# A nanobody against the enamine deaminase RidA

The nanobody covered a mostly helical patch of RidA, a YjgF/YER057c/UK114 family enamine deaminase from Kribbella. One helix ran through the middle of the site, with a loop of proline and glycine leading into it and a second helix alongside. All structures and outcomes here were computed, and no binding measurement stands behind any of them.

Target sequence: MTIERSNPEGLHATPGYHHVTRVQADTLVYLAGQCPLQPSGELAPGGLEGQTAQVITNILTALESAGATPDQVVRTVIYVASSDRSDLSAVWDQVNASPIAAAFTTASTLLGVAQLGFPGQLVEIDVTAAL

Starting nanobody: QVQLVESGGGVVQPGRSLRLSCAASGSTSSIDIVGWYRQAPGKQRELVASILIANGRTNYADSVKGRFTISRDNSKNTMYLQMNSLKPEDTAVYYCYAIDYGYRGPKYTQPEVYWGQGTQVTVSS

Co-folded model of the target and the binder:
Amino acid sequence: MTIERSNPEGLHATPGYHHVTRVQADTLVYLAGQCPLQPSGELAPGGLEGQTAQVITNILTALESAGATPDQVVRTVIYVASSDRSDLSAVWDQVNASPIAAAFTTASTLLGVAQLGFPGQLVEIDVTAAL
Amino acid sequence: QVQLVESGGGVVQPGRSLRLSCAASGSTSSIDIVGWYRQAPGKQRELVASILIANGRTNYADSVKGRFTISRDNSKNTMYLQMNSLKPEDTAVYYCYAIDYGYRGPKYTQPEVYWGQGTQVTVSS
């Protein structure tokens, strides 16, 4: 298995992710979009930051169950239910200061969206890994 | 374990101010976020204000922006909510809360949320 991350000449500097992730692997692991729900199914308290903390823990749990580590993540998409760009930056900073920070060195997308699926949900993160 | 104790609630007239305090004790060095929720009669709890311990970033509900200020005193493990220009719609039980993300130790755990007992704020003529 090889995972090669690169920033080609001619593309802008990034805040930590790579423009291109090239993968040769036997297995792809797709996580469902990870939502800020506690194991009970209740929405995590603490607004955007508390919800992001719960999503980080949920990603760790799901990756571990699949036998993957954050440095084997090859694609992320971050969805933030906000029209305020500073909320997007806050989520980016939080994931990059967490135990899953290695996952965000890969090809990554960060979006503000109007709504997410669960009532009161402010954040969701898609993760794909390769073994 | 973390314990949170609120104080400073009361009855005030519209346009006046109150300052709520939340004293934290126990294993407070692991706390990542502190803040305030409120619950009006017949409504769901709503986030009022929060502060991220690592960098001091604050967040406020739209309904309180410009009127309420959250702050903390690290030396006293105490957080404050200064509530100015109070309105009848600010009437609620105010709860202090704190969150430990759960990943500062040797292995990660679920985020842990701590709540205070609540303090009543009533704004009426």
């Amino acid at each position: 298995m090889t995972i090669e991350r690169s920033n080609p000449e001619g593309l802008h500097a990034t805040p930590g992710y790579h423009h291109v992730t090239r993968v040769q692997a036997d297995t792809l692991v797709y996580l469902a979009g990870q939502c800020p729900l506690q194991p009970s199914g209740e929405l995590a308290p603490g607004g955007l930051e508390g919800q992001t903390a719960q999503v980080i823990t949920n990603i760790l749990t799901a990756l571990e169950s699949a036998g993957a580590t954050p440095d084997q993540v090859v694609r992320t998409v971050i969805y933030v239910a906000s029209s305020d760009r500073s909320d997007l930056s806050a989520v980016w900073d939080q994931v990059n200061a967490s135990p899953i920070a290695a996952a965000f060195t890969t090809a990554s997308t960060l979006l503000g969206v109007a709504q997410l699926g669960f009532p009161g949900q402010l954040v969701e993160i898609d993760v794909t890994a390769a073994l | 374990q973390v314990q949170l104790v609120e104080s400073g609630g009361g009855v005030v007239q519209p346009g006046r101010s109150l300052r709520l305090s939340c004293a934290a004790s126990g294993s407070t060095s692991s706390i990542d976020i502190v803040g305030w929720y409120r619950q009006a009669p017949g409504k769901q709890r709503e986030l009022v204000a929060s502060i991220l311990i690592a960098n001091g970033r604050t967040n406020y509900a739209d309904s309180v922006k410009g009127r309420f200020t959250i702050s903390r005193d690290n030396s006293k493990n105490t957080m404050y909510l200064q509530m100015n220009s109070l309105k009848p719609e600010d009437t609620a039980v105010y709860y202090c809360y704190a969150i430990d993300y759960g990943y500062r130790g040797p292995k990660y755990t679920q985020p842990e949320v701590y709540w205070g007992q609540g303090t009543q704020v009533t704004v009426s003529s």

Residues are numbered sequentially along each chain, with no antibody numbering scheme. At the start, the binder's CDR3 lay along the target's central helix, from Ala53 to Glu64, and reached the loop residues Pro39, Pro45 and Pro99. Ile33 in CDR1 touched the target's Glu49, Arg57 in CDR2 paired with Asp87 on the second helix, and framework residues met Pro45 and Gly46. Each round was compared with the best design so far.

## The acidic patch and the Pro45 loop

Round 1 combined N59R in CDR2 with Y101M in CDR3, and the modelled interaction got stronger. The binder's Asn59 had only grazed the target's Glu49, whereas arginine packed against Leu48 and formed salt bridges with Glu49 and Asp87. Met101 kept the tyrosine's contact with the target's Ala53 but gave up its hydrogen bond to Gln94. A long, positive side chain between acids was the likelier source of the gain, though this round could not separate the substitutions. Both were carried forward.

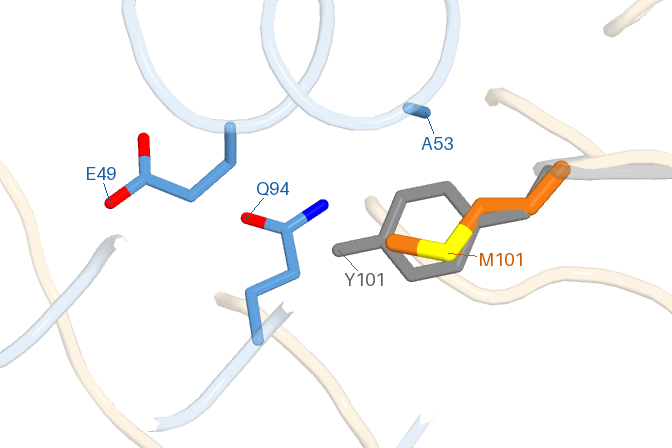
Y101M beside the target's Glu49, Ala53 and Gln94, with the old side chain gray, the new one orange and target residues blue. Dashes in these pictures mark polar contacts in a single prediction; the text follows the consensus of the predictions, so the two can differ.

In round 2, V113T in CDR3 ranked higher and was kept. Threonine rested on the target's Pro45 just as valine had, so the contacts did not explain the gain. Its hydroxyl may suit a partly exposed position.

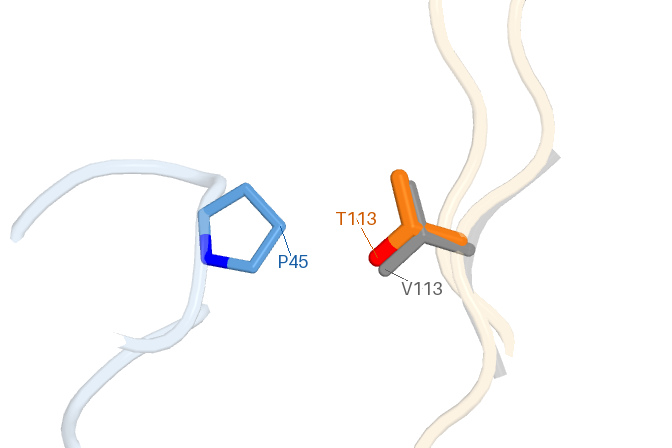
V113T next to the target's Pro45.

Round 3 paired R59M with I99Y in CDR3 and ranked far lower. The variant could not be placed on the target with confidence. Methionine lacked the charge Arg59 had offered Glu49 and Asp87, and tyrosine added bulk where Ile99 had just brushed the target's Pro45, Gly46 and Gly50. Either could have been responsible.

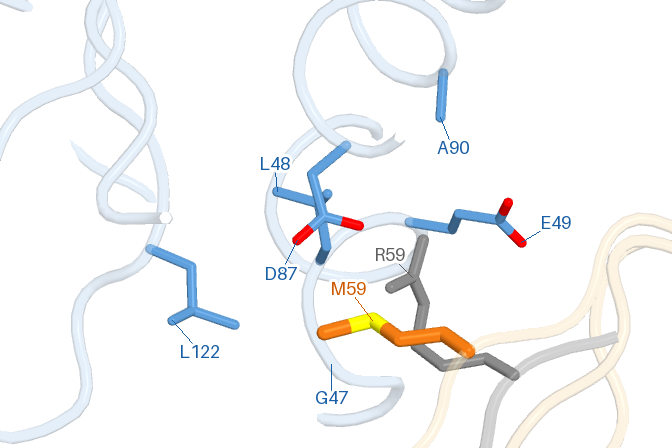
R59M among the target's Leu48, Glu49, Asp87 and Ala90.

## The central helix and its flanks

P111Q, in round 4, was expected to reduce affinity. The proline in CDR3 had sat against the target's Ala53, Gln54 and Thr57. Glutamine exchanged that packing for a hydrogen bond to the Gly50 backbone, while the binder's Arg57 gained a salt bridge with Glu49. These polar contacts apparently could not replace a compact ring that fitted the helix and may have stiffened the loop.

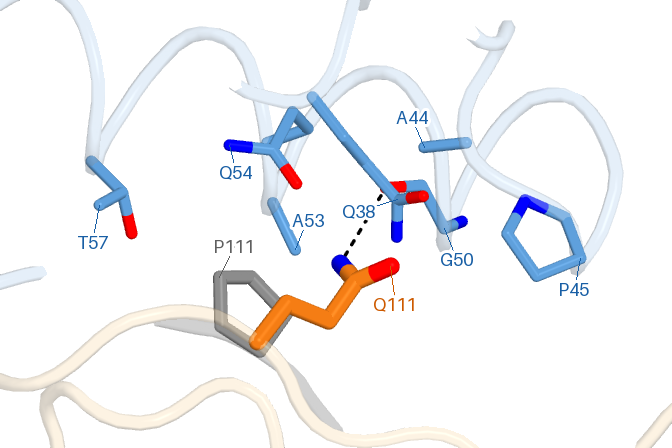
P111Q facing the target's Gly50, Ala53, Gln54 and Thr57.

With R59T in round 5, the modelled interface deteriorated. Short, neutral threonine hardly reached the target's Glu49 and lost Leu48 and Asp87. The binder's Arg57 took over the salt bridges to Glu49 and Asp87 without making up the difference. This single substitution showed that Arg59 mattered in its own right.

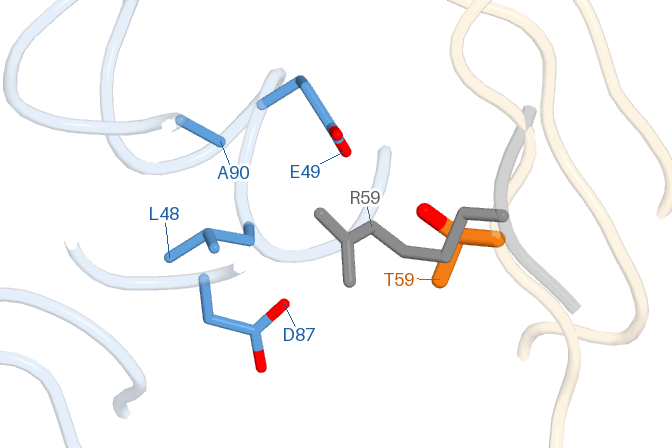
R59T with the target's Leu48, Glu49, Asp87 and Ala90.

Round 6 restored two starting residues through R59N and M101Y, giving what was expected to be a weaker binder. Asn59 again made only glancing contact with the target's Glu49, and the binder's Arg57 left Ala90. Tyr101 packed on the target's Ala53 and Gln94, but this did not seem to offset the missing salt bridges.

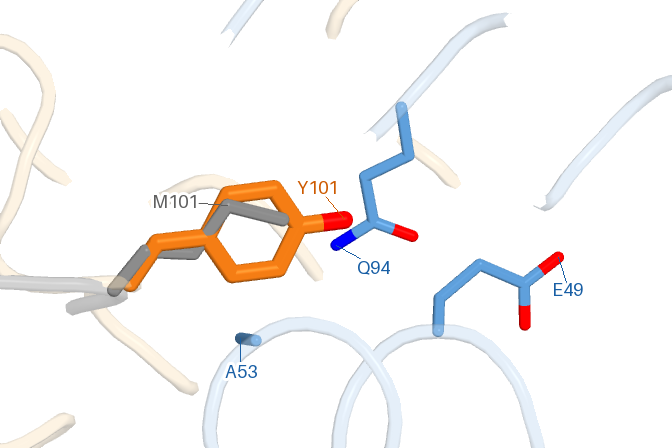
M101Y near the target's Glu49, Ala53 and Gln94.

Round 7 introduced M101K and Y103N in CDR3, and the design ranked far lower, with no reliable bound arrangement. Met101 had touched the target's Ala53, and Tyr103 had covered Ala53, Ile56, Ser98 and Pro99. A charge and a small amide were plausibly poor partners for this largely nonpolar surface, although neither was tested alone.

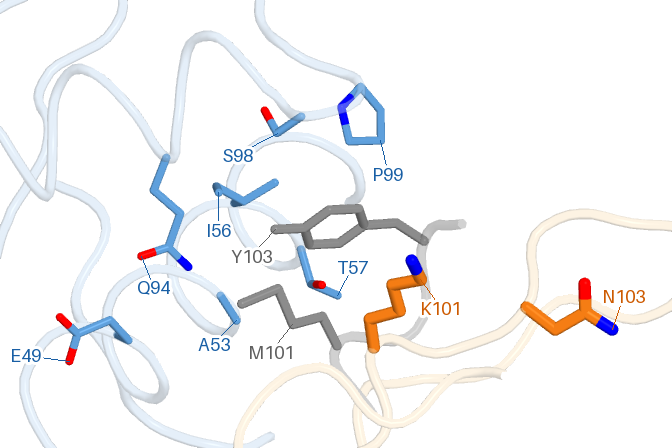
M101K and Y103N, laid onto the earlier design's pose, near the target's Ala53, Ile56, Ser98 and Pro99.

In round 8, R59N with T113V made the modelled interaction much weaker. Asn59 offered the target's Glu49 a hydrogen bond in place of arginine's packing and salt bridges, and the binder's Arg57 again turned to Glu49 and Asp87. Val113 still touched the target's Pro45. The direction agreed with rounds 2 and 5, but the contacts left the size of the drop unexplained.

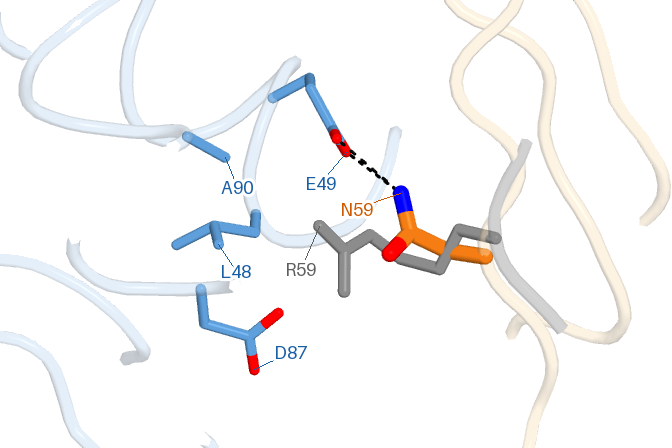
R59N facing the target's Leu48, Glu49, Asp87 and Ala90.

R59G and P111Y came together in round 9 and ranked far lower, yielding no trustworthy model of the complex. Glycine left no side chain to reach the target's acids. Tyrosine may also have been too large for proline's seat on Ala53, Gln54 and Thr57.

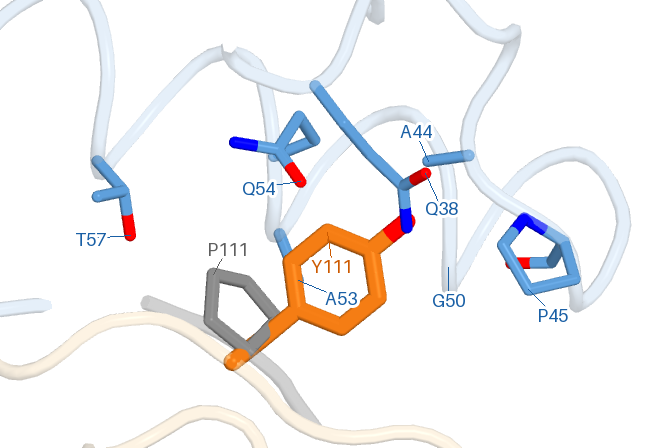
P111Y, laid onto the earlier design's pose, by the target's Ala53, Gln54 and Thr57.

## From Glu64 to the second helix

Round 10 tried R57P with Y108I in CDR3, and the modelled interface deteriorated sharply. The binder's Tyr108 had lain on the target's Thr57 and Leu60, hydrogen bonding to Glu64 and the Thr61 backbone. Isoleucine, which has no hydroxyl, kept only Leu60. Position 57 moved from the target's Ala90 to Asp93 as the whole nanobody shifted. New contacts formed with Glu49, Asp93 and Gln94, but the framework's Tyr37 and CDR3's Tyr97 let go of Gly46, and Arg59 left Leu48.

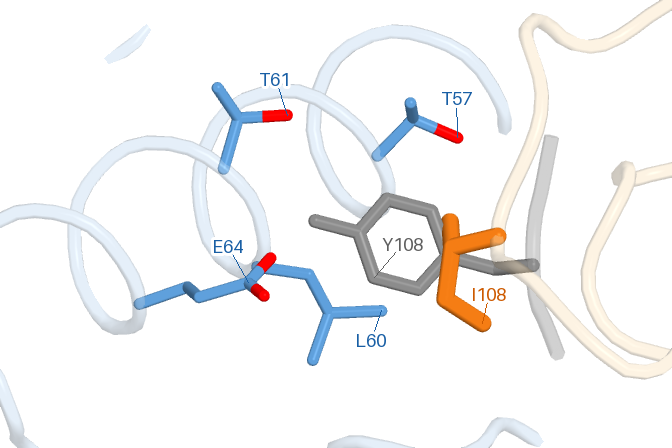
Y108I alongside the target's Thr57, Leu60, Thr61 and Glu64.

The round 11 pair, V34I in CDR1 and R59N, was expected to reduce affinity. Neither residue at position 34 made lasting contact with the target. Asn59 managed only a hydrogen bond to the target's Glu49. The binder's Arg57 picked up the salt bridges and Tyr108 gained a hydrogen bond to Thr61, apparently without compensating.

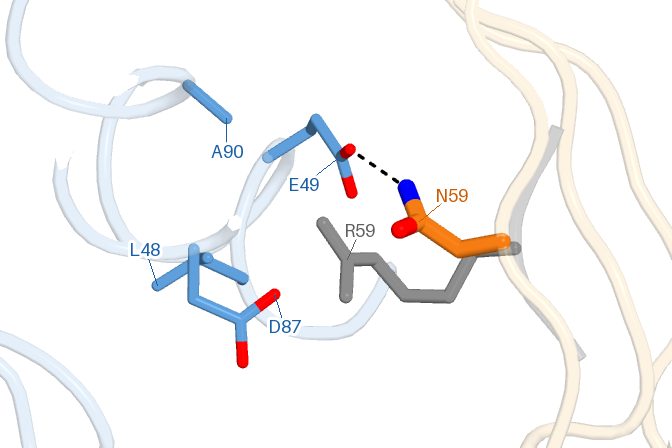
R59N near the target's Leu48, Glu49, Asp87 and Ala90.

Round 12 tested V34I alone, and the ranking was essentially unchanged, so valine stayed. Isoleucine again made no steady target contact, which pointed to R59N as the cause of the previous loss.

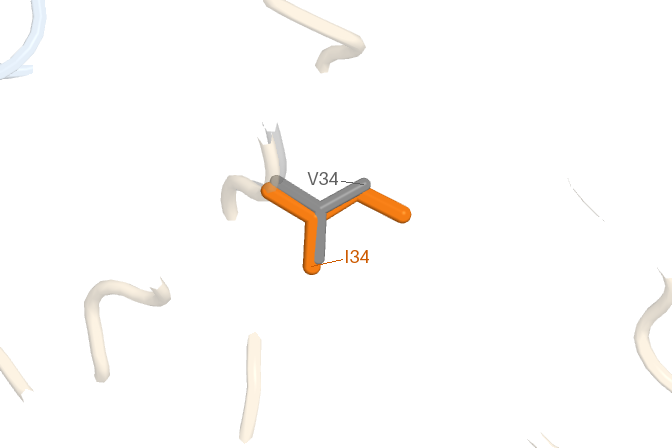
V34I, with no target residue close enough to be drawn.

Round 13 brought Y103S and Y108L, and the modelled interaction got weaker. Serine barely reached the target's Pro99 and abandoned Ala53, Ile56 and Ser98. Leu108 held on to Leu60 but lost Thr57 and tyrosine's hydrogen bonds. Both substitutions covered less of the target, so the cost could not be assigned to either.

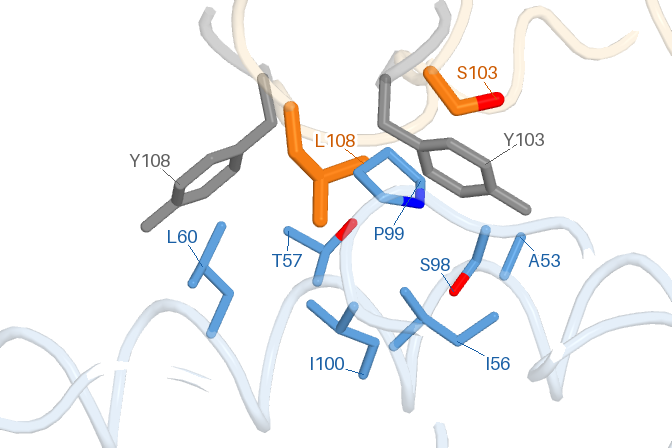
Y103S and Y108L over the target's Ile56, Thr57, Leu60 and Pro99.

R57N and R59L, in round 14, were expected to make a much weaker binder. Asn57 traded the target's Ala90 for a hydrogen bond to Asp93, and Leu59 left Leu48 and the acids to settle on Ser86 and Ala90. The nanobody shifted, gaining contacts like those of round 10, while its Tyr97, Thr113 and Trp115 came away from the target's Pro45 and Gly46. With both arginines gone, the acidic patch probably no longer held CDR2 in place.

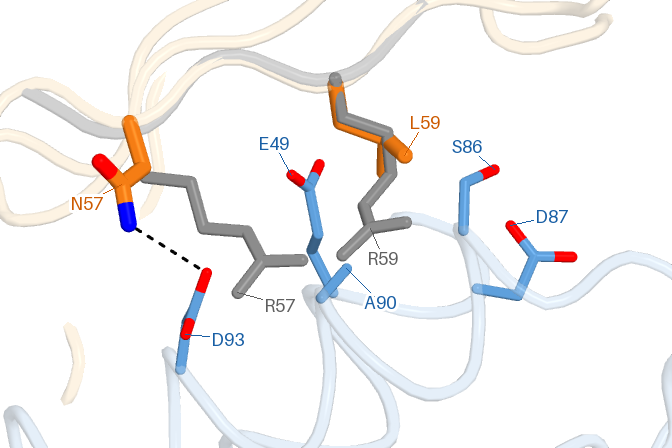
R57N and R59L near the target's Glu49, Ser86, Asp87, Ala90 and Asp93, with the old binder laid onto the new pose.

## Around Ile56, Leu60 and Pro99

Round 15 combined I33L with Y103L, and the modelled interface improved. The binder's Leu33 kept isoleucine's contact with Glu49 and added Gly46. Leu103 gave up the target's Ala53 and Ser98 but retained the nonpolar Ile56 and Pro99, and Met101 now also packed against Glu49. A closer fit near the start of the helix may have helped, though neither substitution was isolated. Both were carried forward.

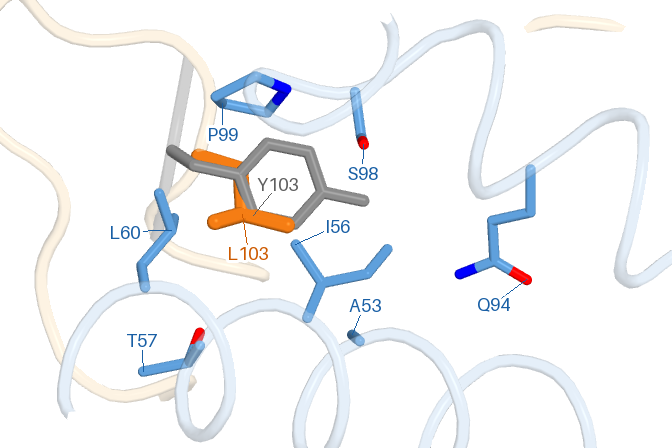
Y103L among the target's Ala53, Ile56, Ser98 and Pro99.

In round 16, R57P with Y108S was expected to reduce affinity greatly. Pro57 lost the target's Ala90 and found no stable partner. Ser108 scarcely touched Leu60, its hydroxyl presumably too close to the backbone to make tyrosine's hydrogen bonds. A new contact between the binder's Leu52 and the target's Glu49 did not rescue the design. Proline may also have distorted CDR2, so the cause remained ambiguous.

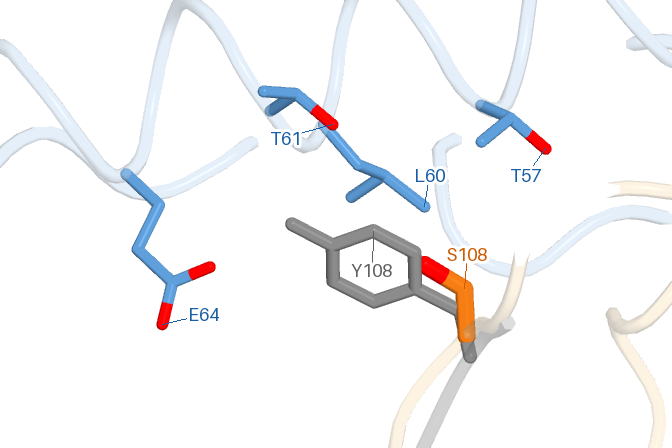
Y108S beside the target's Thr57, Leu60, Thr61 and Glu64.

L103F, in round 17, ranked about the same, and leucine was retained. Phenylalanine touched the same target residues, Ile56 and Pro99, although the binder's Met101 lost its contact with Glu49. The position seemed to accept either an aliphatic or an aromatic hydrophobe.

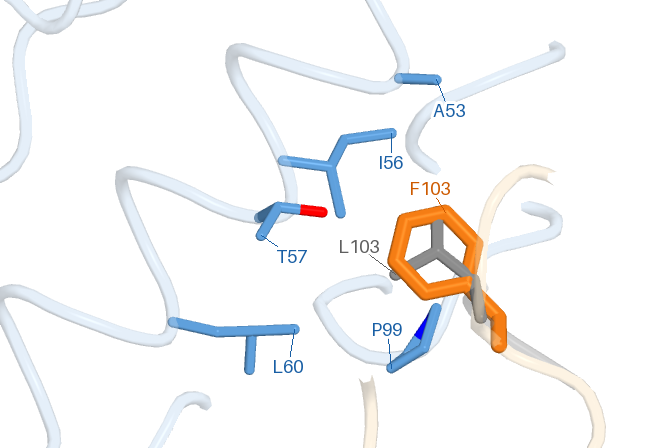
L103F against the target's Ile56 and Pro99.

## The whole interface

The best design overall came from round 15 and carried I33L, N59R, Y101M, Y103L and V113T. It ranked far higher than the starting nanobody, and its interface was predicted with confidence.

Final nanobody: QVQLVESGGGVVQPGRSLRLSCAASGSTSSIDLVGWYRQAPGKQRELVASILIANGRTRYADSVKGRFTISRDNSKNTMYLQMNSLKPEDTAVYYCYAIDMGLRGPKYTQPETYWGQGTQVTVSS

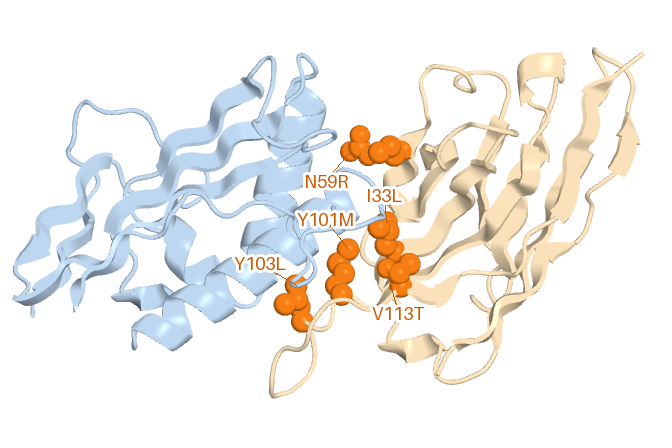
The final complex, with the target pale blue, the binder pale orange and the side chains that differ from the start as orange spheres.

The predictions favored arginine at binder position 59, long enough to lie on the target's Leu48 and charged to pair with Glu49 and Asp87. Along the central helix, they favored compact Pro111 against Gln54 and Thr57, and Tyr108 spanning Thr57 and Leu60 with hydrogen bonds to Thr61 and Glu64. The target's Ile56 and Pro99 suited leucine or phenylalanine at position 103, and Pro45 suited threonine over valine at 113. The binder's Leu33 and Met101 fitted around Glu49, though each arrived with another substitution. Its Tyr37 and Tyr97 held Gly46 and its Gln110 bonded to Gln54, but these were never varied.

The predictions disfavored every variant that put a neutral residue at binder position 59 or replaced Pro111. They also disfavored small polar residues at 103 and the loss of Tyr108 or Arg57, although that evidence came only from paired substitutions.